The binder covers a largely hydrophobic surface on the helices of Protein C10, bordered by a proline-rich loop and a pair of arginines. It is a 78-residue minibinder with three helices, the first of which supplies most of the interface.

Target sequence: MARSETMPVLTSELAIEILGKTLEELQTPQNVKKLDEAKDNVGNEMLKMMQFLFPIVMQVQMDVIKEFGFPGGRDGIIKFAQMLRSLEREDAEVARLNALIKAYYLPPVSVNTGESPAEERASS

Starting binder sequence: SYYILFYAAAADHYSKHGREYARKMNNREVENLIRFLQLAKRRLEAAPPDPFREENIRKYEEAIRSIKAYLARRKAAQ

Backbone model:
Amino acid sequence: MARSETMPVLTSELAIEILGKTLEELQTPQNVKKLDEAKDNVGNEMLKMMQFLFPIVMQVQMDVIKEFGFPGGRDGIIKFAQMLRSLEREDAEVARLNALIKAYYLPPVSVNTGESPAEERASS
Amino acid sequence: SYYILFYAAAADHYSKHGREYARKMNNREVENLIRFLQLAKRRLEAAPPDPFREENIRKYEEAIRSIKAYLARRKAAQ
């Protein structure tokens, strides 16, 4: 029996906790520095974003899910992402938090829909 | 491998925001974006089946169509 290898059930509440922790870790000084240095290599090129930004973000998320008892390797993150996709359809907060993480390795959205909540509401 | 997660995230993103990005790009950059989206779609088409593959392919098709139409209109106005 491999009971020690049983991973937790991914609920919306646990997903919110994991995604929130991932965002906290991305905002640490060491990760901000890594991300800023990688951005210098990337510009607006999608293949470079995939090569230089995406792995930094994925490593942070892999480390966090490992702390919560999920497999931490590349197969683990794929499984985690599949479970997360189902939860995004059911829970808007899960979807919102995951979108913030994805924004680290995708080009920024329009300036007119920037950081201001009031302007965001007006521009739809 | 795990880069499928990047391609899946890009599908959703460009289906929602593709024209907005194209507006900020010159014609060559838009053409390069279209080529990237076509490549990404082909990578998903070649991938093993999963519950979200067809949805992501449709998102790429929508993004490509919308961005191509935008580029054609912009070139006609130049």

All structures and effects here are computed predictions, with no experiment to confirm them. Each mutant is compared with the parent sequence, meaning the best design so far, and mutations are always in the binder.

## A9L in helix 1

The binder's small A9 rests against the target's K102 and Y105. Is A9L likely to hurt the interaction?

Yes, it is predicted to hurt, so alanine stays. The leucine meets target F54 instead. Binder F6 and L33 gain contacts, but Y2 loses the target's I77 and I78, and Y3 loses F54. The larger side chain probably does not fit the alanine's space and shifts how the helix sits.

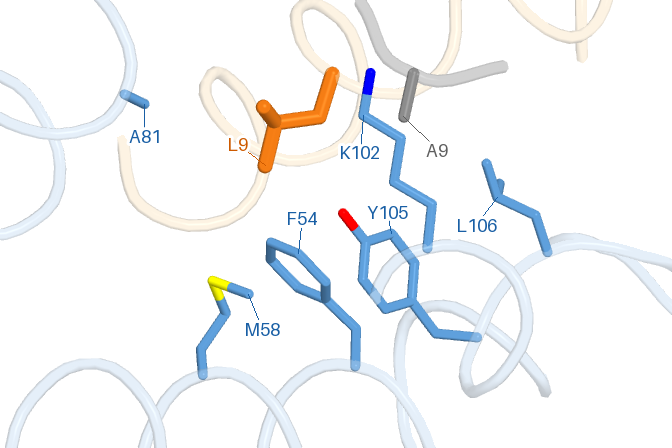
A9L, with the old side chain in gray, the new one in orange and target residues including F54, K102 and Y105 in blue. Only one of the repeated predictions is pictured each time, with dashes for its possible hydrogen bonds; some don't hold up in repeat predictions, and the text doesn't count them.

## Y21V in helix 1

Binder Y21 lies along the target loop at P107, P108 and V109, hydrogen bonding to the backbone of both prolines. Is Y21V bad news for binding?

No, good news: predicted binding rises, and Y21V joins the parent sequence. Valine only grazes the loop, while binder E20 gains contact with target V109. The loop may settle more comfortably beside a smaller residue, even at the cost of hydrogen bonds.

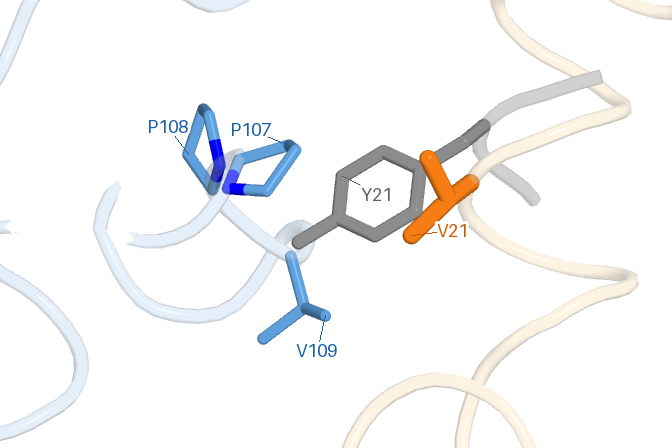
Y21V beside target residues P107, P108 and V109.

## E20Y in helix 1

Binder E20 now leans on target V109. What should we expect from E20Y?

Predicted binding is comparable to that of the parent sequence, which keeps E20. The tyrosine finds no lasting partner. Elsewhere, binder E29 gains a hydrogen bond to target N44, while A9 and F52 lose touch with target Y105 and Q82, respectively. These shifts may be minor or may offset one another.

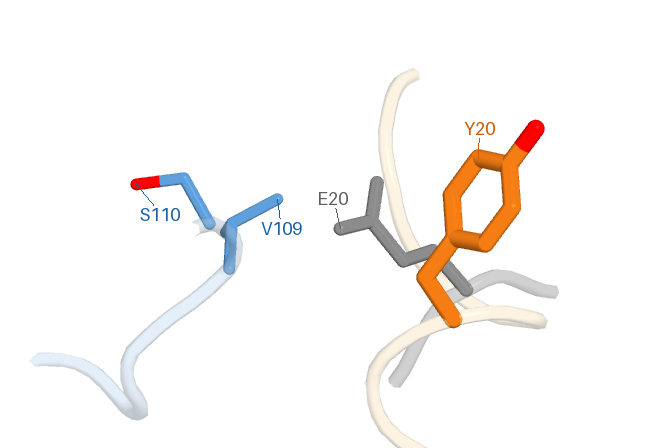
E20Y near target residues V109 and S110.

## N56D in helix 3

Binder N56 makes a hydrogen bond to target R85. Would N56D weaken the interaction?

No, it is predicted to help, and N56D is carried forward. Aspartate is almost the same shape as asparagine but carries a negative charge, turning the contact with R85 into a salt bridge. Adding attraction where the geometry already fits is the likely reason.

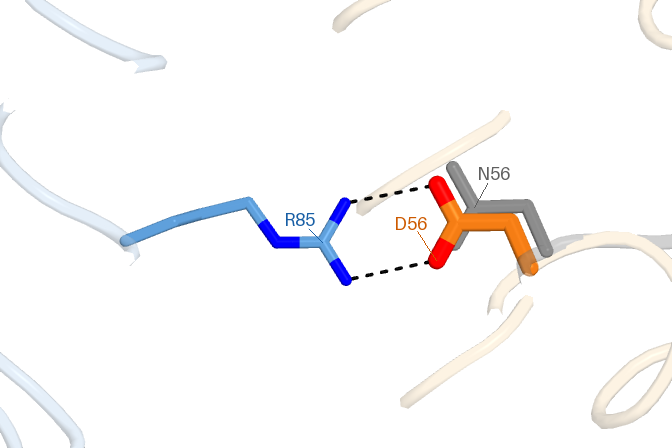
N56D beside target residue R85.

## K16H in helix 1

Binder K16 has no stable contact with the target. Does K16H spell trouble?

No, the prediction is neutral, and lysine stays. Histidine just brushes S124 at the very end of the target chain, a contact probably too slight to matter.

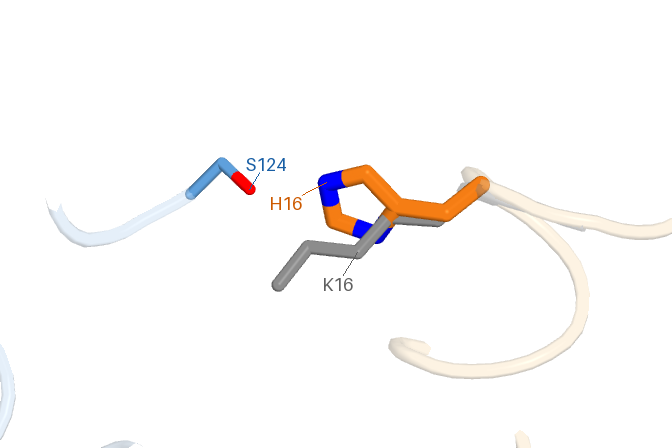
K16H near target residue S124.

## Y2M in helix 1

Binder Y2 nestles among the target's F54, M58, R74, I77 and I78. How is Y2M expected to compare?

It comes out about level and is not kept. Methionine retains M58, R74 and I77 and reaches target M62, giving up F54 and I78, while binder I4 picks up I78. This patch seems to accept more than one arrangement of hydrophobic side chains.

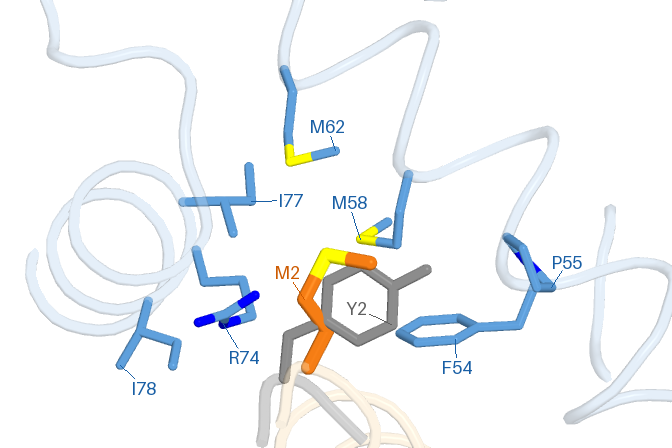
Y2M among target residues including F54, M58, M62, R74 and I77.

## E20I in helix 1

In the parent sequence, E20 touches target V109 and hydrogen bonds to the backbone of S110. Is E20I likely to do harm?

No, predicted binding stays about the same, and E20 remains. Isoleucine keeps the V109 contact without the hydrogen bond. Together with E20Y, this suggests that little depends on the glutamate.

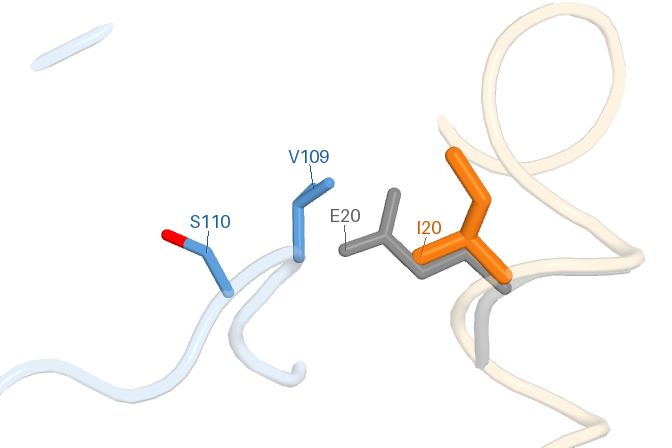
E20I beside target residues V109 and S110.

## E55R in helix 3

Binder E55 forms salt bridges with the target's R85 and R89. Is reversing its charge with E55R bad news?

No, the computed effect is neutral, and the parent sequence stands. The salt bridges disappear, and the new arginine sits near the similarly charged R89. The contacts do not explain why this is tolerated.

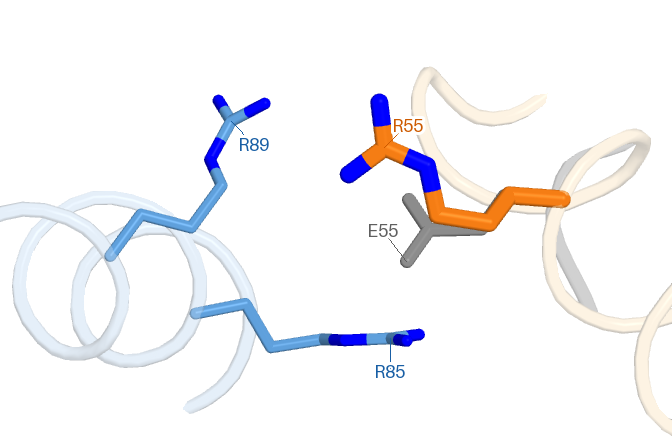
E55R beside target residues R85 and R89.

## E55Q in helix 3

What is the outlook for E55Q, which removes the charge that E55 pairs with target R85 and R89?

Binding is expected to be comparable, so glutamate stays. Glutamine makes a hydrogen bond to R85 in place of the salt bridges. With negative, neutral and positive residues all faring alike, those bridges probably contribute little, perhaps because water competes for them.

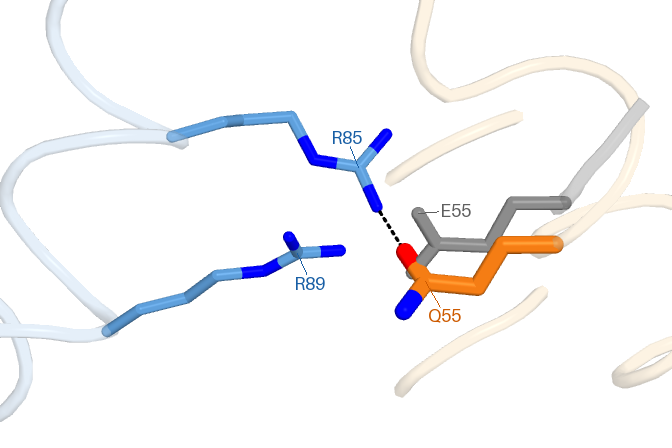
E55Q beside target residues R85 and R89.

## L5M in helix 1

Binder L5 sits against the target's F54, I77, I78 and A81. Might L5M hurt the interaction?

No, the modelled interaction is much the same, and leucine is retained. Methionine keeps those partners and also reaches target M58. Leucine apparently fills this hydrophobic space well enough already.

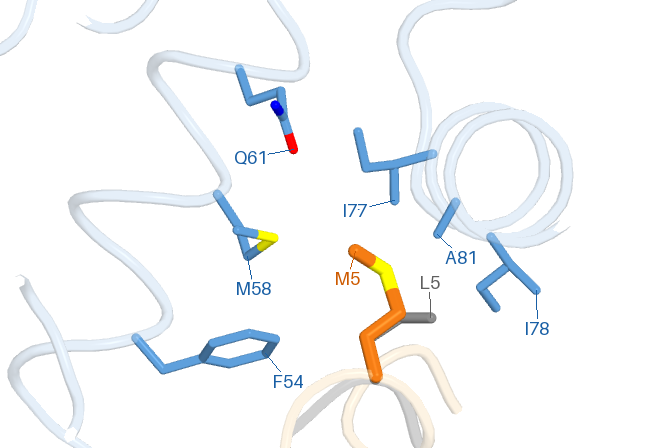
L5M among target residues including F54, M58, I77, I78 and A81.

## F52E in helix 3

The ring of binder F52 lies against the target's Q82, R85 and R89. Does binding suffer with F52E?

No, the prediction is neutral, and F52 stays. Glutamate still rests on R85 and forms salt bridges with both arginines, while binder M25 gains contact with target N44. The charge pairing may simply make up for the lost ring.

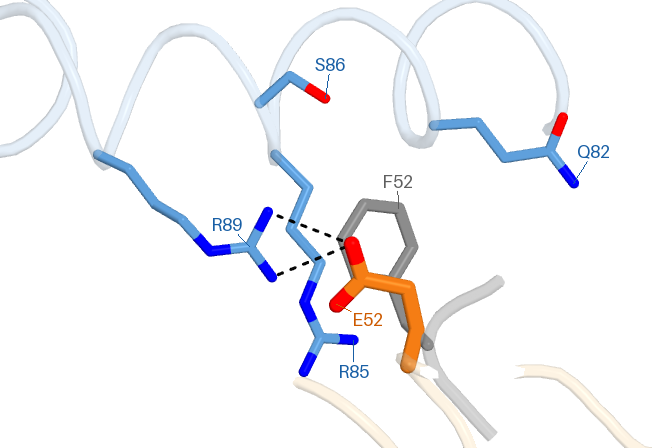
F52E with target residues Q82, R85, S86 and R89.

## K59M in helix 3

Binder K59 places a positive charge close to target R85. How should K59M fare against the parent sequence?

It is predicted to bind about equally and is set aside. Methionine removes the like-charge pairing but hardly reaches R85. The repulsion was probably mild, as a flexible lysine can turn its charge away.

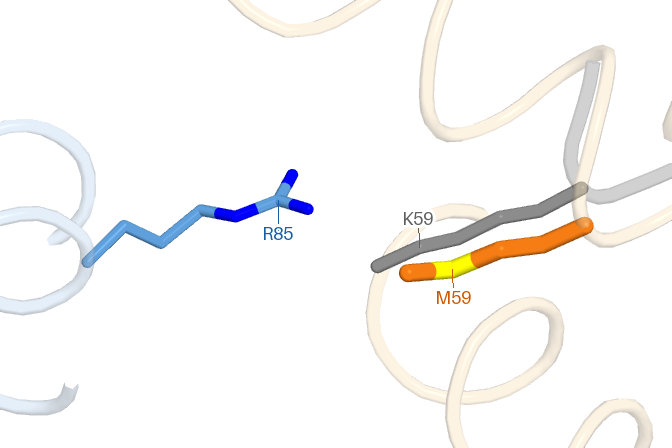
K59M near target residue R85.

## F6M in helix 1

Binder F6 is surrounded by the target's M46, M49, M50, F54 and Y105. Is F6M likely to weaken the interaction?

Yes, weaker binding is predicted, so F6 stays. Methionine loses M46 and M49 and picks up target Q51. Binder Y3 and Y7 also lose target M50, and Y14 loses M46, although binder M25 and F36 gain contacts. The broad, rigid ring seems to organize the surrounding packing in a way that a flexible chain cannot.

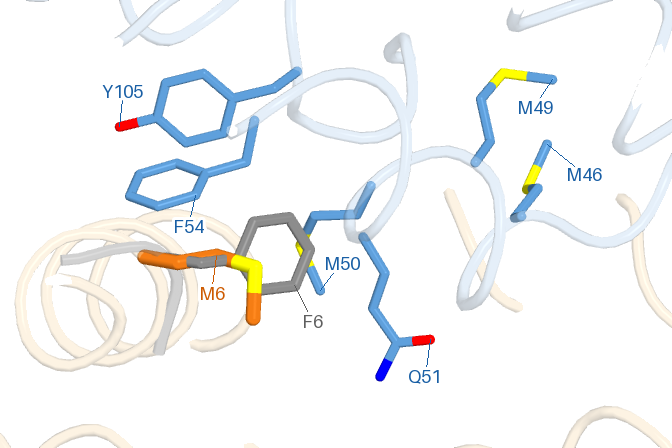
F6M among target residues M46, M49, M50, Q51, F54 and Y105.

## Y14M in helix 1

Binder Y14 touches target M46. Is Y14M bad news for the interface?

No, predicted binding improves, and Y14M enters the parent sequence. Methionine still touches M46, and the changes appear elsewhere: binder F6 reaches target L106, E20 hydrogen bonds to target S110, and M25 meets target N44, while H13 loses its packing against target P107. A slimmer, more pliable side chain may let its neighbors seat better.

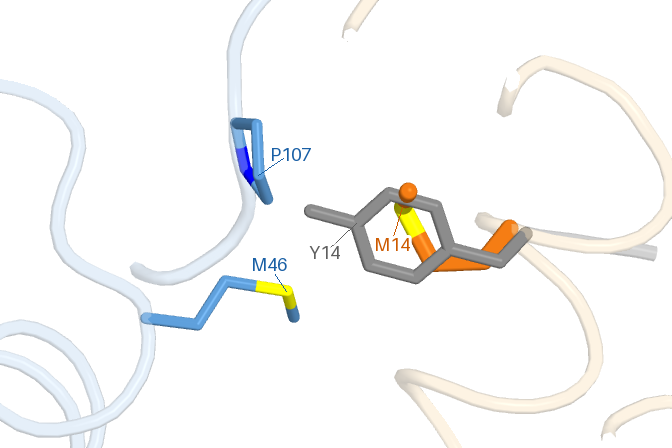
Y14M with target residues M46 and P107.

## R43N in helix 2

Binder R43 makes no persistent contact with the target. What is the expected effect of R43N?

Predicted binding is comparable, and arginine stays. Asparagine finds no partner either, so the position is probably too far from the interface to matter.

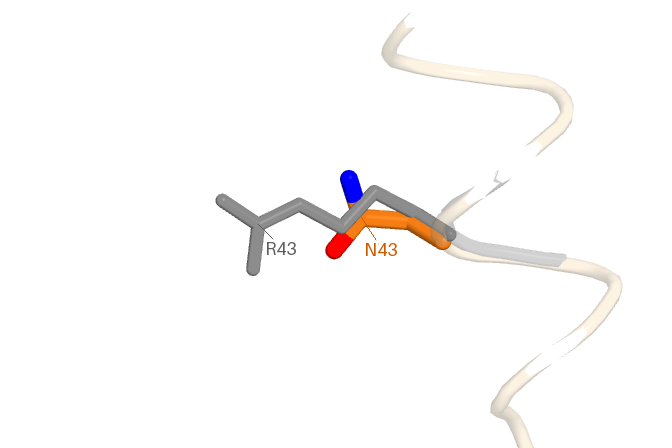
R43N, with no target residue close enough to be drawn.

## Y3M in helix 1

Binder Y3 lies against the target's M50 and F54. Would Y3M harm the interaction?

No, it is predicted to stay about the same, and Y3 remains. Methionine covers the same residues, although binder L5 loses F54 and E20 loses its hydrogen bond to target S110. Hydrophobic coverage appears to be enough here, with or without a ring.

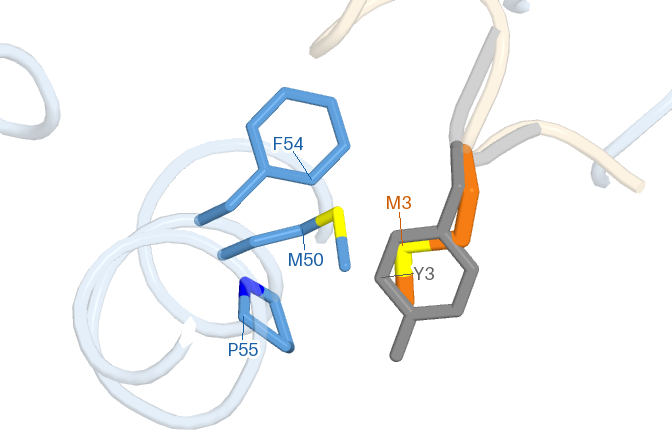
Y3M beside target residues M50, F54 and P55.

## Y2I in helix 1

Binder Y2 spans the target's F54, M58, R74, I77 and I78. Is shortening it with Y2I a problem?

No, the computed result is neutral, and tyrosine stays. Isoleucine holds only F54, M58 and I77, and binder L5 slips off F54. As with methionine, a smaller hydrophobic residue seems sufficient.

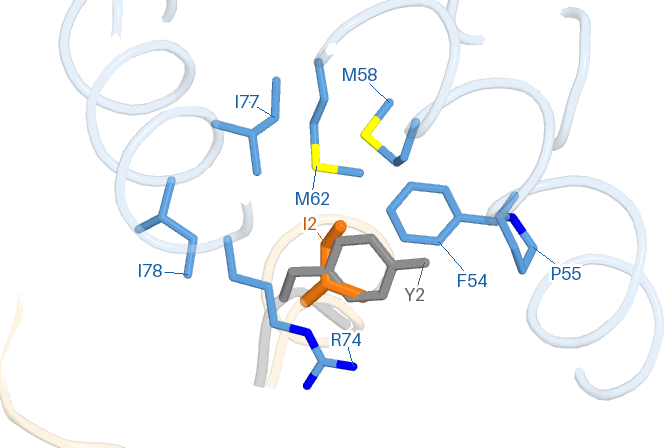
Y2I among target residues including F54, M58, R74, I77 and I78.

## F6Y in helix 1

Binder F6 now contacts the target's M46, M49, M50, F54, Y105 and L106. Where is F6Y expected to land?

It is predicted to be level with the parent sequence and is not kept. Tyrosine preserves those contacts and adds hydrogen bonds to the backbone of M46 and Y105, while binder A9 loses Y105. Set beside F6M, this points to the aromatic ring as the important feature. The new bonds may only repay the cost of burying a hydroxyl group.

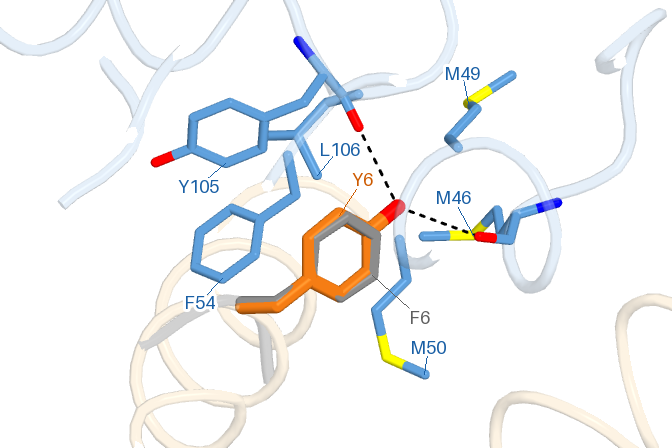
F6Y among target residues M46, M49, M50, F54, Y105 and L106.

## S66N in helix 3

Binder S66 has no regular partner on the target. Is S66N likely to hurt?

No, binding is expected to stay the same, and serine remains. Asparagine also makes no lasting contact, which probably accounts for the result.

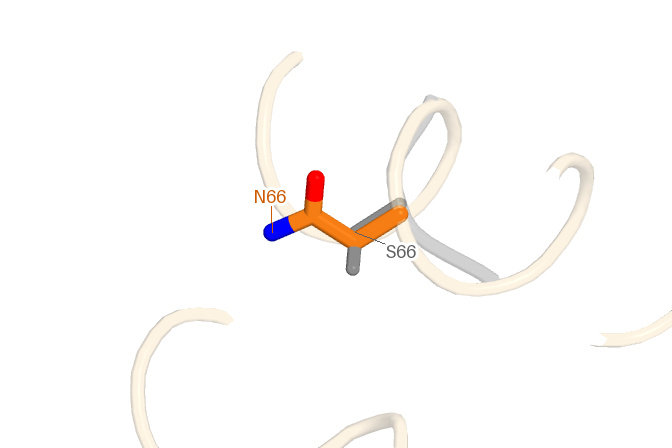
S66N, with no target residue near enough to be shown.

## What the target wants from a binder

The best design overall is Y21V+N56D+Y14M. Its predicted binding is far better than that of the starting design, and its interface is modelled with confidence.

Final binder sequence: SYYILFYAAAADHMSKHGREVARKMNNREVENLIRFLQLAKRRLEAAPPDPFREEDIRKYEEAIRSIKAYLARRKAAQ

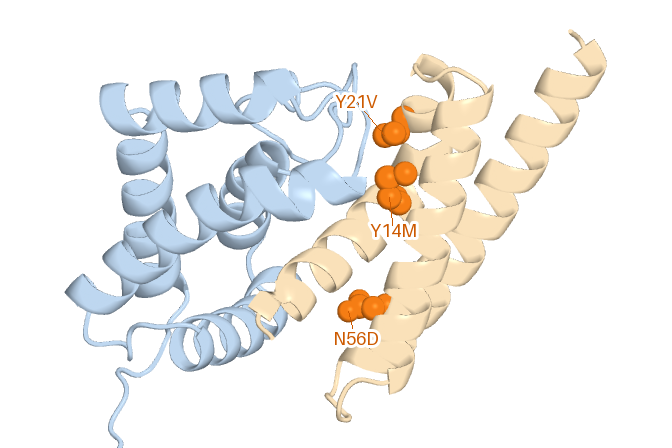
The final complex, with the target in pale blue, the binder in pale orange and the side chains of M14, V21 and D56 as orange spheres.

The predictions favor a hydrophobic face on helix 1, centered on an aromatic ring at position 6 among the target's M46, M49, M50, F54 and Y105. Position 9 does better with a small alanine against target K102 and Y105. Positions 2, 3 and 5 extend this face and accept the other hydrophobic residues tried. Farther along, slimmer side chains are preferred to tyrosine: methionine at 14 against target M46, and valine at 21 beside target P107.

On helix 3, the predictions favor aspartate at 56, paired with target R85. That benefit depends on placement, since charge changes at 52, 55 and 59 make little difference, as do the substitutions at 16, 20, 43 and 66. The changes to avoid, by these predictions, are adding bulk at position 9 and removing the ring at position 6.